# Minibinder design against a Mycobacteriales antibiotic biosynthesis monooxygenase

The target is an antibiotic biosynthesis monooxygenase from Mycobacteriales, or possibly one domain of it.

Target sequence: MHTAFIRVRVRPEHAERAARAMLGLVEPTLAEPGCITYEFYRDLDDPGLFHCFEHWDTRQSLDDHGSTVHVRAFLDEFGPVIEQWDSHHTVGLS

Starting binder: MLEEFVDSFYRFTFSDGEDAENFYRQMLLSWRDYPELKRILEETGMSIDELAEYIYERVYEARQ

Modelled complex:
Amino acid sequence: MHTAFIRVRVRPEHAERAARAMLGLVEPTLAEPGCITYEFYRDLDDPGLFHCFEHWDTRQSLDDHGSTVHVRAFLDEFGPVIEQWDSHHTVGLS
Amino acid sequence: MLEEFVDSFYRFTFSDGEDAENFYRQMLLSWRDYPELKRILEETGMSIDELAEYIYERVYEARQ
């Protein structure tokens, strides 16, 4: 199992549109081979900050996810307004 | 221009270098028709893959 934590901050004026687009990624991503968990969370304090939590069966499945048309479409539209993107690959303590 | 464009990638951080390089490549592919990126590729003669590697070396590796 391969676990990733992602933080994405967009300019606040784009936050509602970005939130809807992130929700639109969930169903197509859960349908991808090897996707176990794919969840978005809105930060309670920072209006433009979102968190994503992902589990994939293999690293290859996660790498393949990045090349999908739905991820590329998201980055094409929202890439210019991303102020911060942090991606951390992790292993569970439990 | 090139260096300013490359420096803008400091906004993106990764715990894993392979993840970083893949991300840079995908961002460049998503933006390949944008005028600023097209000009950079024309002026430098780099391919998308070459520019992704350049960004990886100047941003990800330099940060490590």

All structures here are computed models, and every binding outcome is predicted from them rather than measured.

## The strand pairing and the neighboring helix

The first mutant combines the binder swaps R11N, N22F, F23Q and Q26V. Arg11 hydrogen-bonds to the backbone of target Ile82 and Trp85. On the binder's second helix, Phe23 rests against target Trp85, while Asn22 and Gln26 only graze the surface. The mutant scores below its parent, the starting design, and is dropped. It has no reliable modeled placement, so no single swap can be blamed.

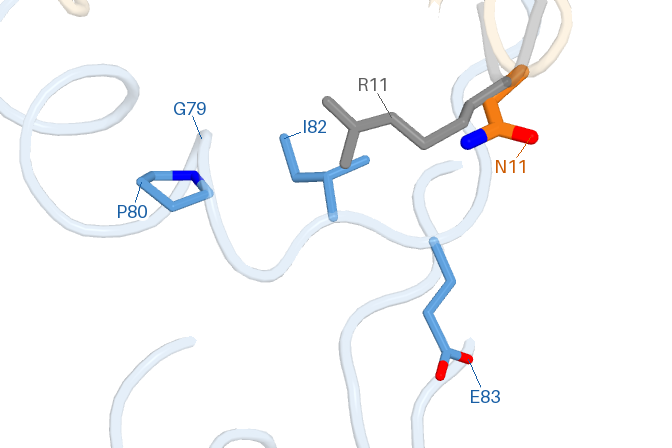
R11N near target Ile82 and Glu83, with the old side chain gray, the new one orange and target residues blue. Only one of the repeated predictions is pictured each time, with dashes for its possible hydrogen bonds; the discussion ignores those that don't recur across predictions.

D19H replaces a second-helix aspartate that hydrogen-bonds to target Ser87 and His89. Predicted binding is weaker, and the parent stays. The new contacts are uncertain, but a bulkier, mostly neutral ring may be a poor substitute for a compact carboxylate accepting hydrogen bonds.

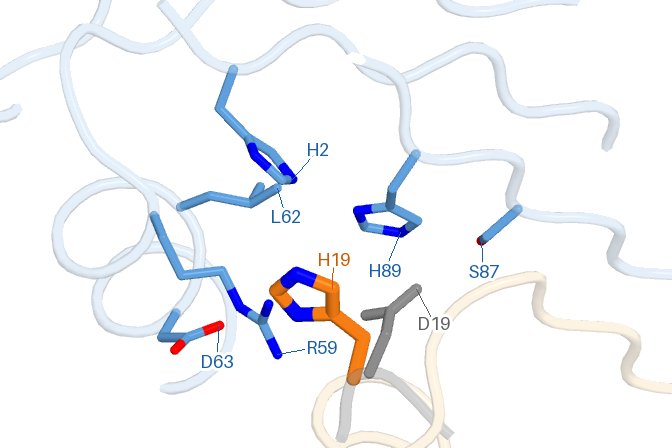
D19H among target Arg59, Asp63, Ser87 and His89.

F14L, E18G, S30V and Y34E come together. In the parent, Phe14 lies against target Trp85 and Ser87, Glu18 pairs with target Arg59, Ser30 meets target Asp76, and Tyr34 touches target Pro80. The set is predicted to be harmful and is discarded. Its pose is unresolved, though losing aromatic packing and a salt bridge could contribute.

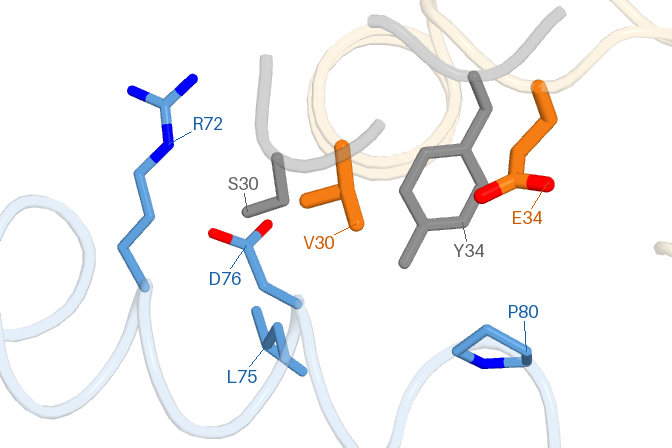
S30V and Y34E beside target Arg72, Leu75, Asp76 and Pro80.

S15N alters the loop just after the binder's strand, where Ser15 bonds to the backbone of target Ser87 and His89 and leans on target His88. This swap is predicted to boost binding greatly, and the mutant becomes the parent. Asn15 makes the same contacts as serine, so they do not explain the gain. Asparagine often suits turns and might favor the local backbone shape.

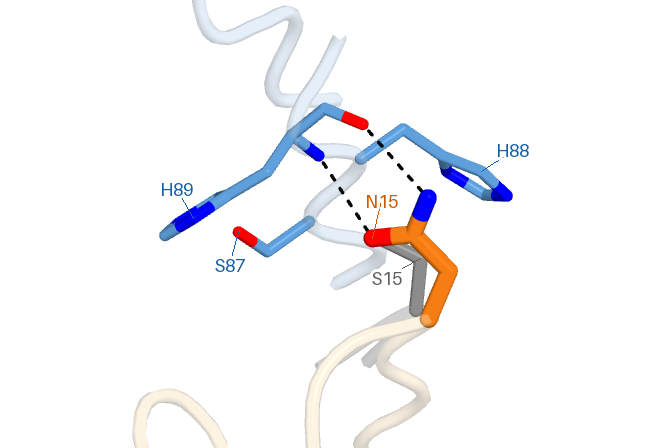
S15N alongside target Ser87, His88 and His89.

## The second helix and its flanking loops

The next mutant carries Q26N, S30A, Y34K and E61L. Binder Gln26 skims the target around Gly66, Ser30 hydrogen-bonds to target Asp76, and Tyr34 touches target Pro80. Glu61, on the binder's fourth helix, has no lasting contact. The mutant is expected to be a much stronger binder, and all four swaps pass into the new parent.

Asn26 now bonds to the backbone of target Gly66, Ala30 nestles against target Arg72, Leu75 and Asp76, and Lys34 forms a salt bridge with that aspartate and bonds to its backbone. Binder Arg11, Thr13 and Trp31 also gain bonds to the target backbone, although Arg11 leaves target Glu83. Smaller side chains may let the helix sit closer, but this mutant cannot apportion the credit.

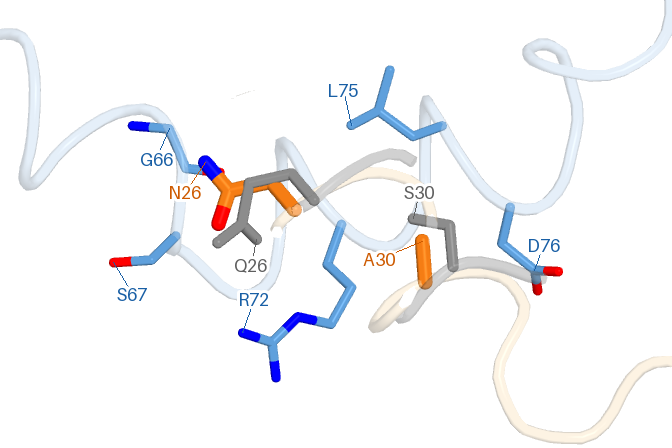
S30A and Q26N facing target Gly66, Arg72, Leu75 and Asp76.

L29E puts an acid where the helix's Leu29 rests against target Arg72. It is predicted to be harmless but no help, so leucine stays. Glu29 touches the same arginine without forming a salt bridge, which may be why the opposite charge adds nothing.

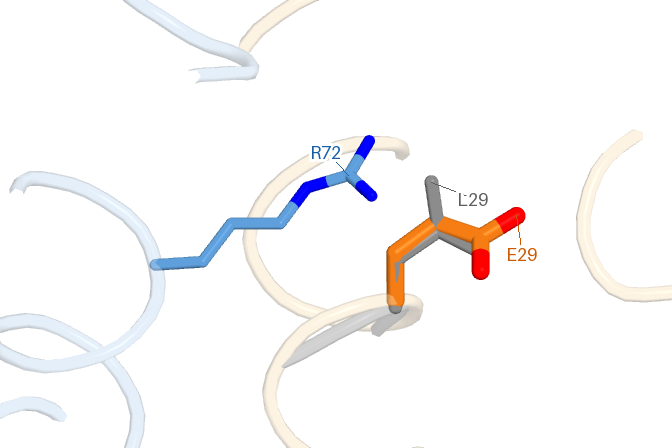
L29E next to target Arg72.

N26M exchanges the amide that bonds to target Gly66 for a longer, nonpolar chain. Predicted binding is far weaker, and Asn26 is kept. Met26 reaches target Leu75 and Trp85, but the Gly66 bond disappears, as do bonds from binder Thr13, Trp31 and Lys34 to the target backbone. The new hydrophobic contact seems to come at the cost of the wider fit.

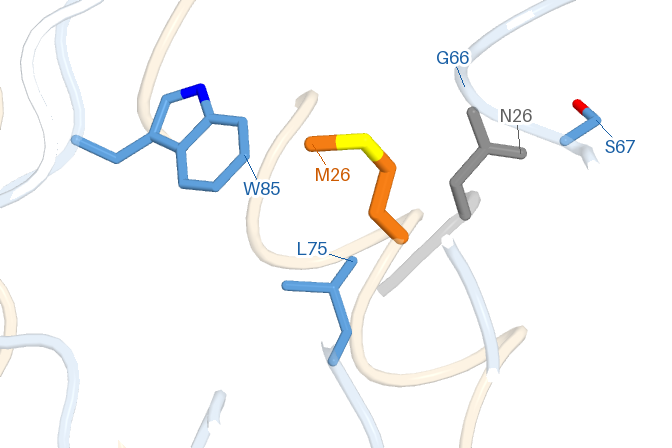
N26M with target Gly66, Ser67, Leu75 and Trp85.

D16P, E18R, F23R and L29P change both binder acids that pair with target Arg59, along with the residues lying on target Trp85 and Arg72. The mutant scores far below the parent and is set aside. No dependable complex emerges. Charge repulsion, lost aromatic packing and a proline within the helix are all plausible causes.

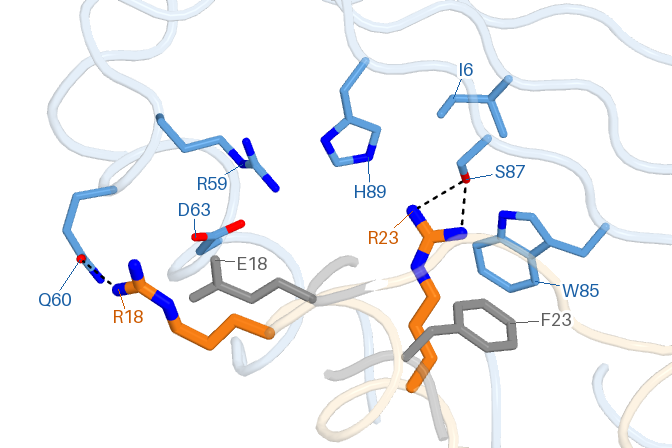
E18R and F23R near target Arg59, Asp63 and Trp85.

## The strand edge, the helix face and the periphery

R11K, N15G and N26Y replace residues that bond to the target backbone, while F23W in the same mutant enlarges the ring against target Trp85. Together they are predicted to diminish binding sharply, and none is kept. The model cannot place this binder with confidence. Larger rings might crowd the helix face, and glycine might loosen the loop.

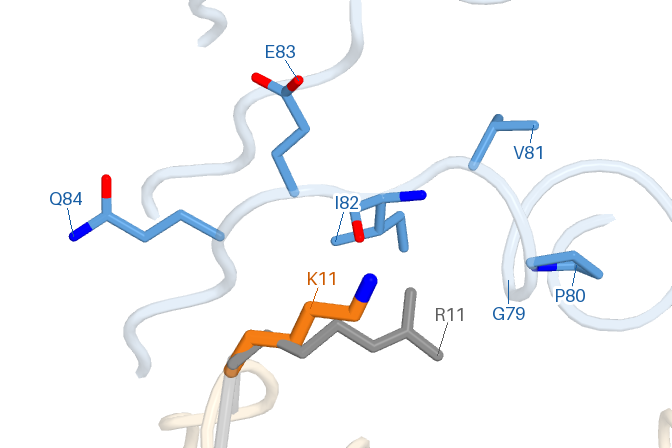
R11K laid onto the parent's pose, near target Gly79, Ile82 and Glu83.

Y60W sits on the binder's fourth helix, where Tyr60 makes no sustained contact with the target. The mutant scores about level with the parent, which is retained. Trp60 does not engage the target either, the likely reason that little changes.

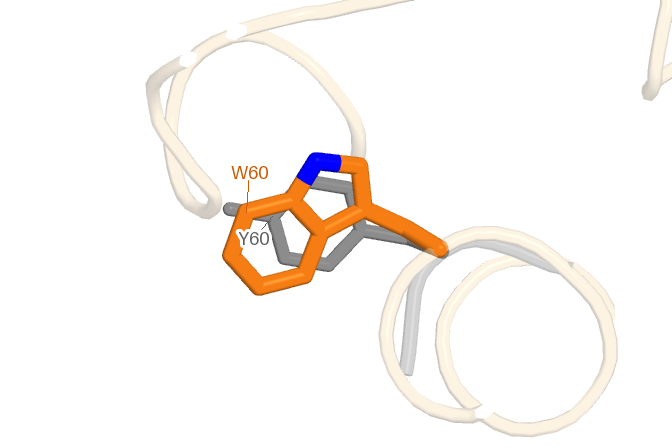
Y60W, with no target residue close enough to draw.

T13V, N22A, N26D and K34Y span the strand, helix and following loop. Binder Thr13 pairs with the target strand and bonds to its Asp86, Asn22 brushes target Asp63, Asn26 bonds to target Gly66, and Lys34 pairs with target Asp76. A much weaker binder is expected, so the parent stands. The geometry is uncertain, but valine lacks threonine's hydroxyl and tyrosine lacks lysine's charge, and either loss could matter.

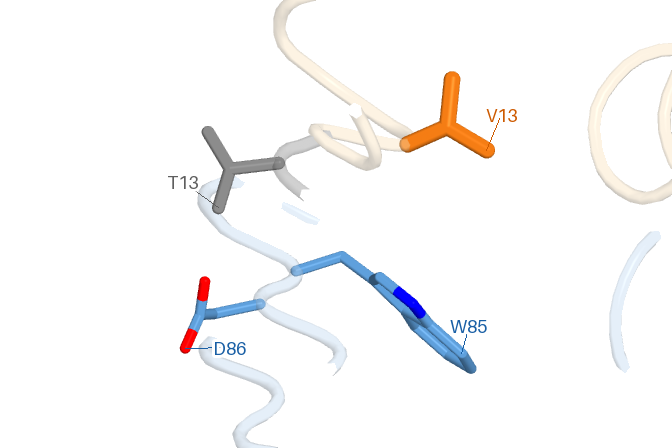
T13V laid onto the parent's pose, beside target Trp85 and Asp86.

N26Q restores the starting glutamine, lengthening by one carbon the side chain that bonds to target Gly66. The swap is predicted to be harmful and is not adopted. Gln26 lies against target Gly66 and Ser67 and bonds to target Arg72 instead, while binder Lys34 loses its bond to the backbone of target Asp76. Together with the methionine result, this suggests that both asparagine's short reach and its amide matter.

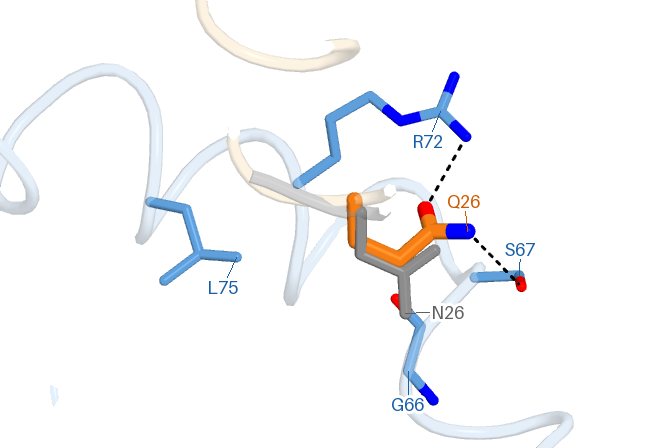
N26Q among target Gly66, Ser67, Arg72 and Leu75.

F12V and F14A shrink the strand's rings on target Trp85, while the accompanying D16L and K34M neutralize the partners of target Arg59 and Asp76. This mutant scores far below the parent and goes no further. Without a trustworthy pose, lost packing cannot be separated from lost charge pairing.

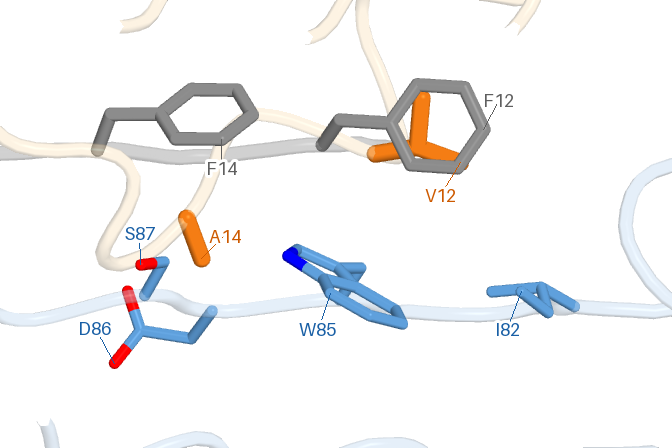
F12V and F14A laid onto the parent's pose, by target Ile82, Trp85 and Ser87.

## Packing and polar contacts across strand and helix

T13Q, N26H, A30Y and R32E are made together. Binder Thr13 and Asn26 bond to target Asp86 and Gly66 respectively, Ala30 sits against the target helix, and Arg32 lies near the like-charged target Arg72. Predicted binding is much weaker, leaving the parent unchanged.

Gln13 keeps the strand pairing but loses target Asp86, His26 bonds to target Ser67, and Tyr30 takes over the bond to target Gly66. Glu32 makes no steady contact. Binder Phe12, Met27 and Trp31 also lose contacts, so added bulk may shift the binder enough to outweigh any relief of repulsion.

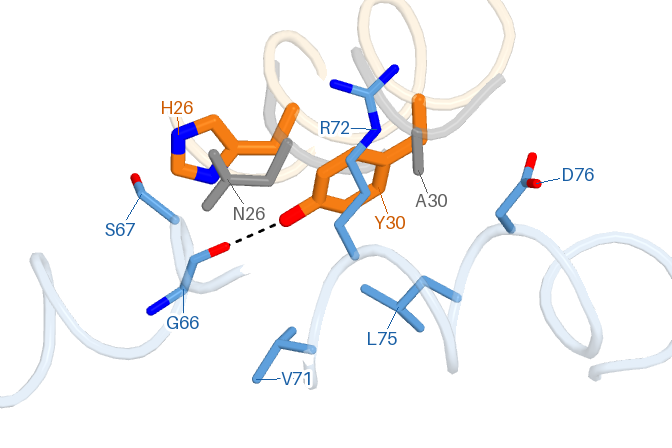
A30Y and N26H facing target Gly66, Ser67, Arg72 and Leu75.

F12L, D16A, E18A and N22Y replace the ring on target Ile82 and Trp85, both acids at target Arg59, and a glancing contact with target Asp63. The combination is predicted to diminish binding greatly and is dropped. Its placement is unreliable, though leaving target Arg59 without its acidic partners is one plausible cost.

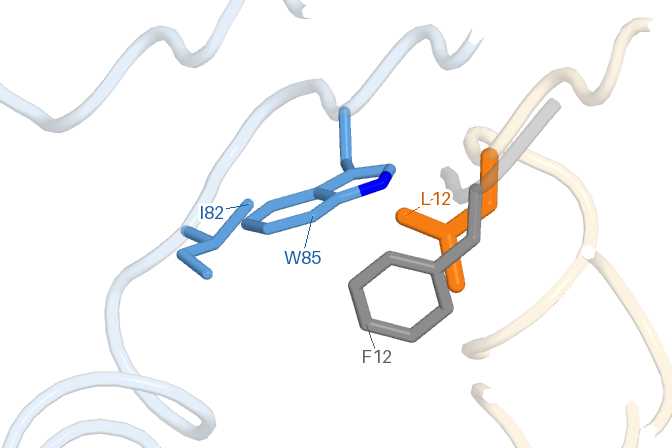
F12L laid onto the parent's pose, against target Ile82 and Trp85.

Another mutant combines N15G, D19E, M27L and R32K. Binder Asn15 and Asp19 engage the target from Ser87 to His89, Met27 covers target Leu75 and Gly79, and Arg32 lies near target Arg72. It is expected to be a far weaker binder, and the parent remains.

Glu19 preserves the aspartate's contacts, but Gly15 keeps only the backbone pairing with target Ser87. Leu27 no longer reaches target Gly79, Lys32 has no stable partner, and binder Thr13 loses a bond to target Trp85. Reduced contact at the loop and helix may together account for the drop.

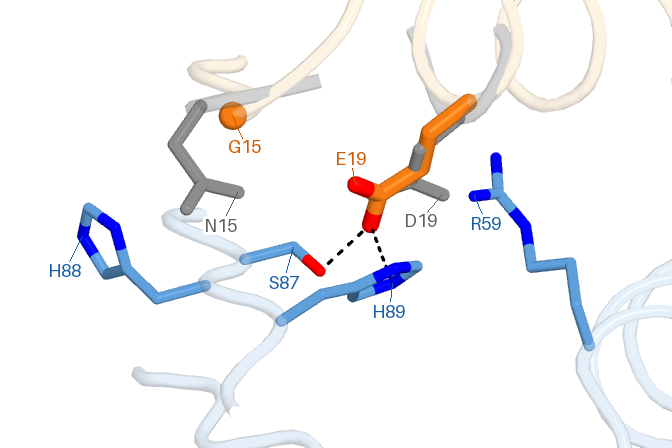
D19E and N15G near target Arg59, Ser87, His88 and His89.

T13S, A30S, W31M and K34S are combined. Binder Trp31 bonds to the backbone of target Leu75 and covers target Gly79 and Pro80, Thr13 bonds to target Asp86, and Ala30 and Lys34 both meet target Asp76. The set is predicted to be very harmful and is not carried forward.

Ser13 still pairs with the strand but only touches target Asp86, and Ser30 retains alanine's contacts. Met31 scarcely reaches the target and Ser34 disengages, suggesting that this end of the helix loses its anchor.

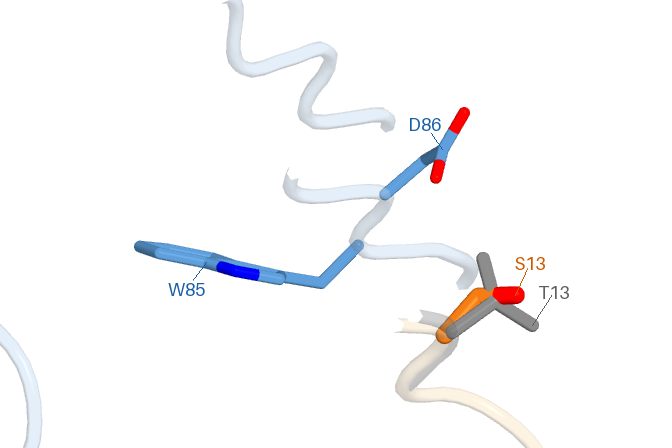
T13S beside target Trp85 and Asp86.

## The whole interface

The best design carries S15N, Q26N, S30A, Y34K and E61L. Its predicted binding is far stronger than the starting design's, and its interface is modeled with confidence.

Final binder: MLEEFVDSFYRFTFNDGEDAENFYRNMLLAWRDKPELKRILEETGMSIDELAEYIYERVYLARQ

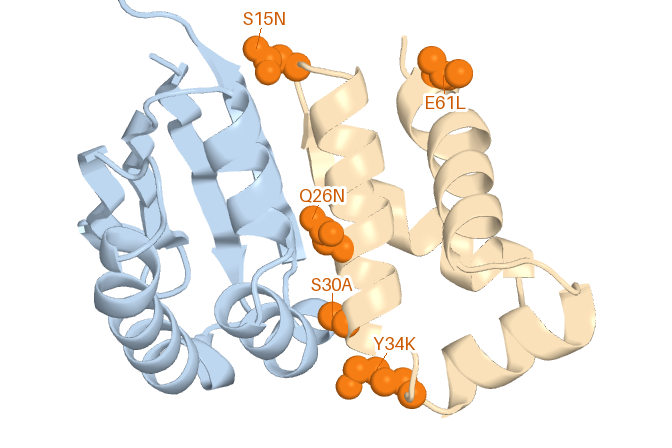
The final complex, with the target pale blue, the binder pale orange and side chains that differ from the start as orange spheres.

The predictions favor a binder strand paired with target Trp85 through Ser87, backed by a closely seated helix. Single swaps give the clearest preferences in the binder: asparagine over serine at 15, aspartate over histidine at 19, and asparagine over glutamine or methionine at 26.

The other preferences rest on contacts and combined swaps, so they are less certain. The favored binder surrounds target Trp85 with Phe12, Phe14 and Phe23, and hydrogen-bonds through Arg11 and Thr13. It offers acids at 16 and 18 to target Arg59, and lysine at 34 to target Asp76. Against the target helix, it places a flexible Met27, a small Ala30 and a broad Trp31.

The predictions argue against lengthening residue 26 and, more tentatively, against bulk at 30, proline within the helix, smaller replacements for the interface phenylalanines or Trp31, and removal of the salt bridges. Binder positions 29 and 60 tolerate the single swaps tried, with no predicted gain.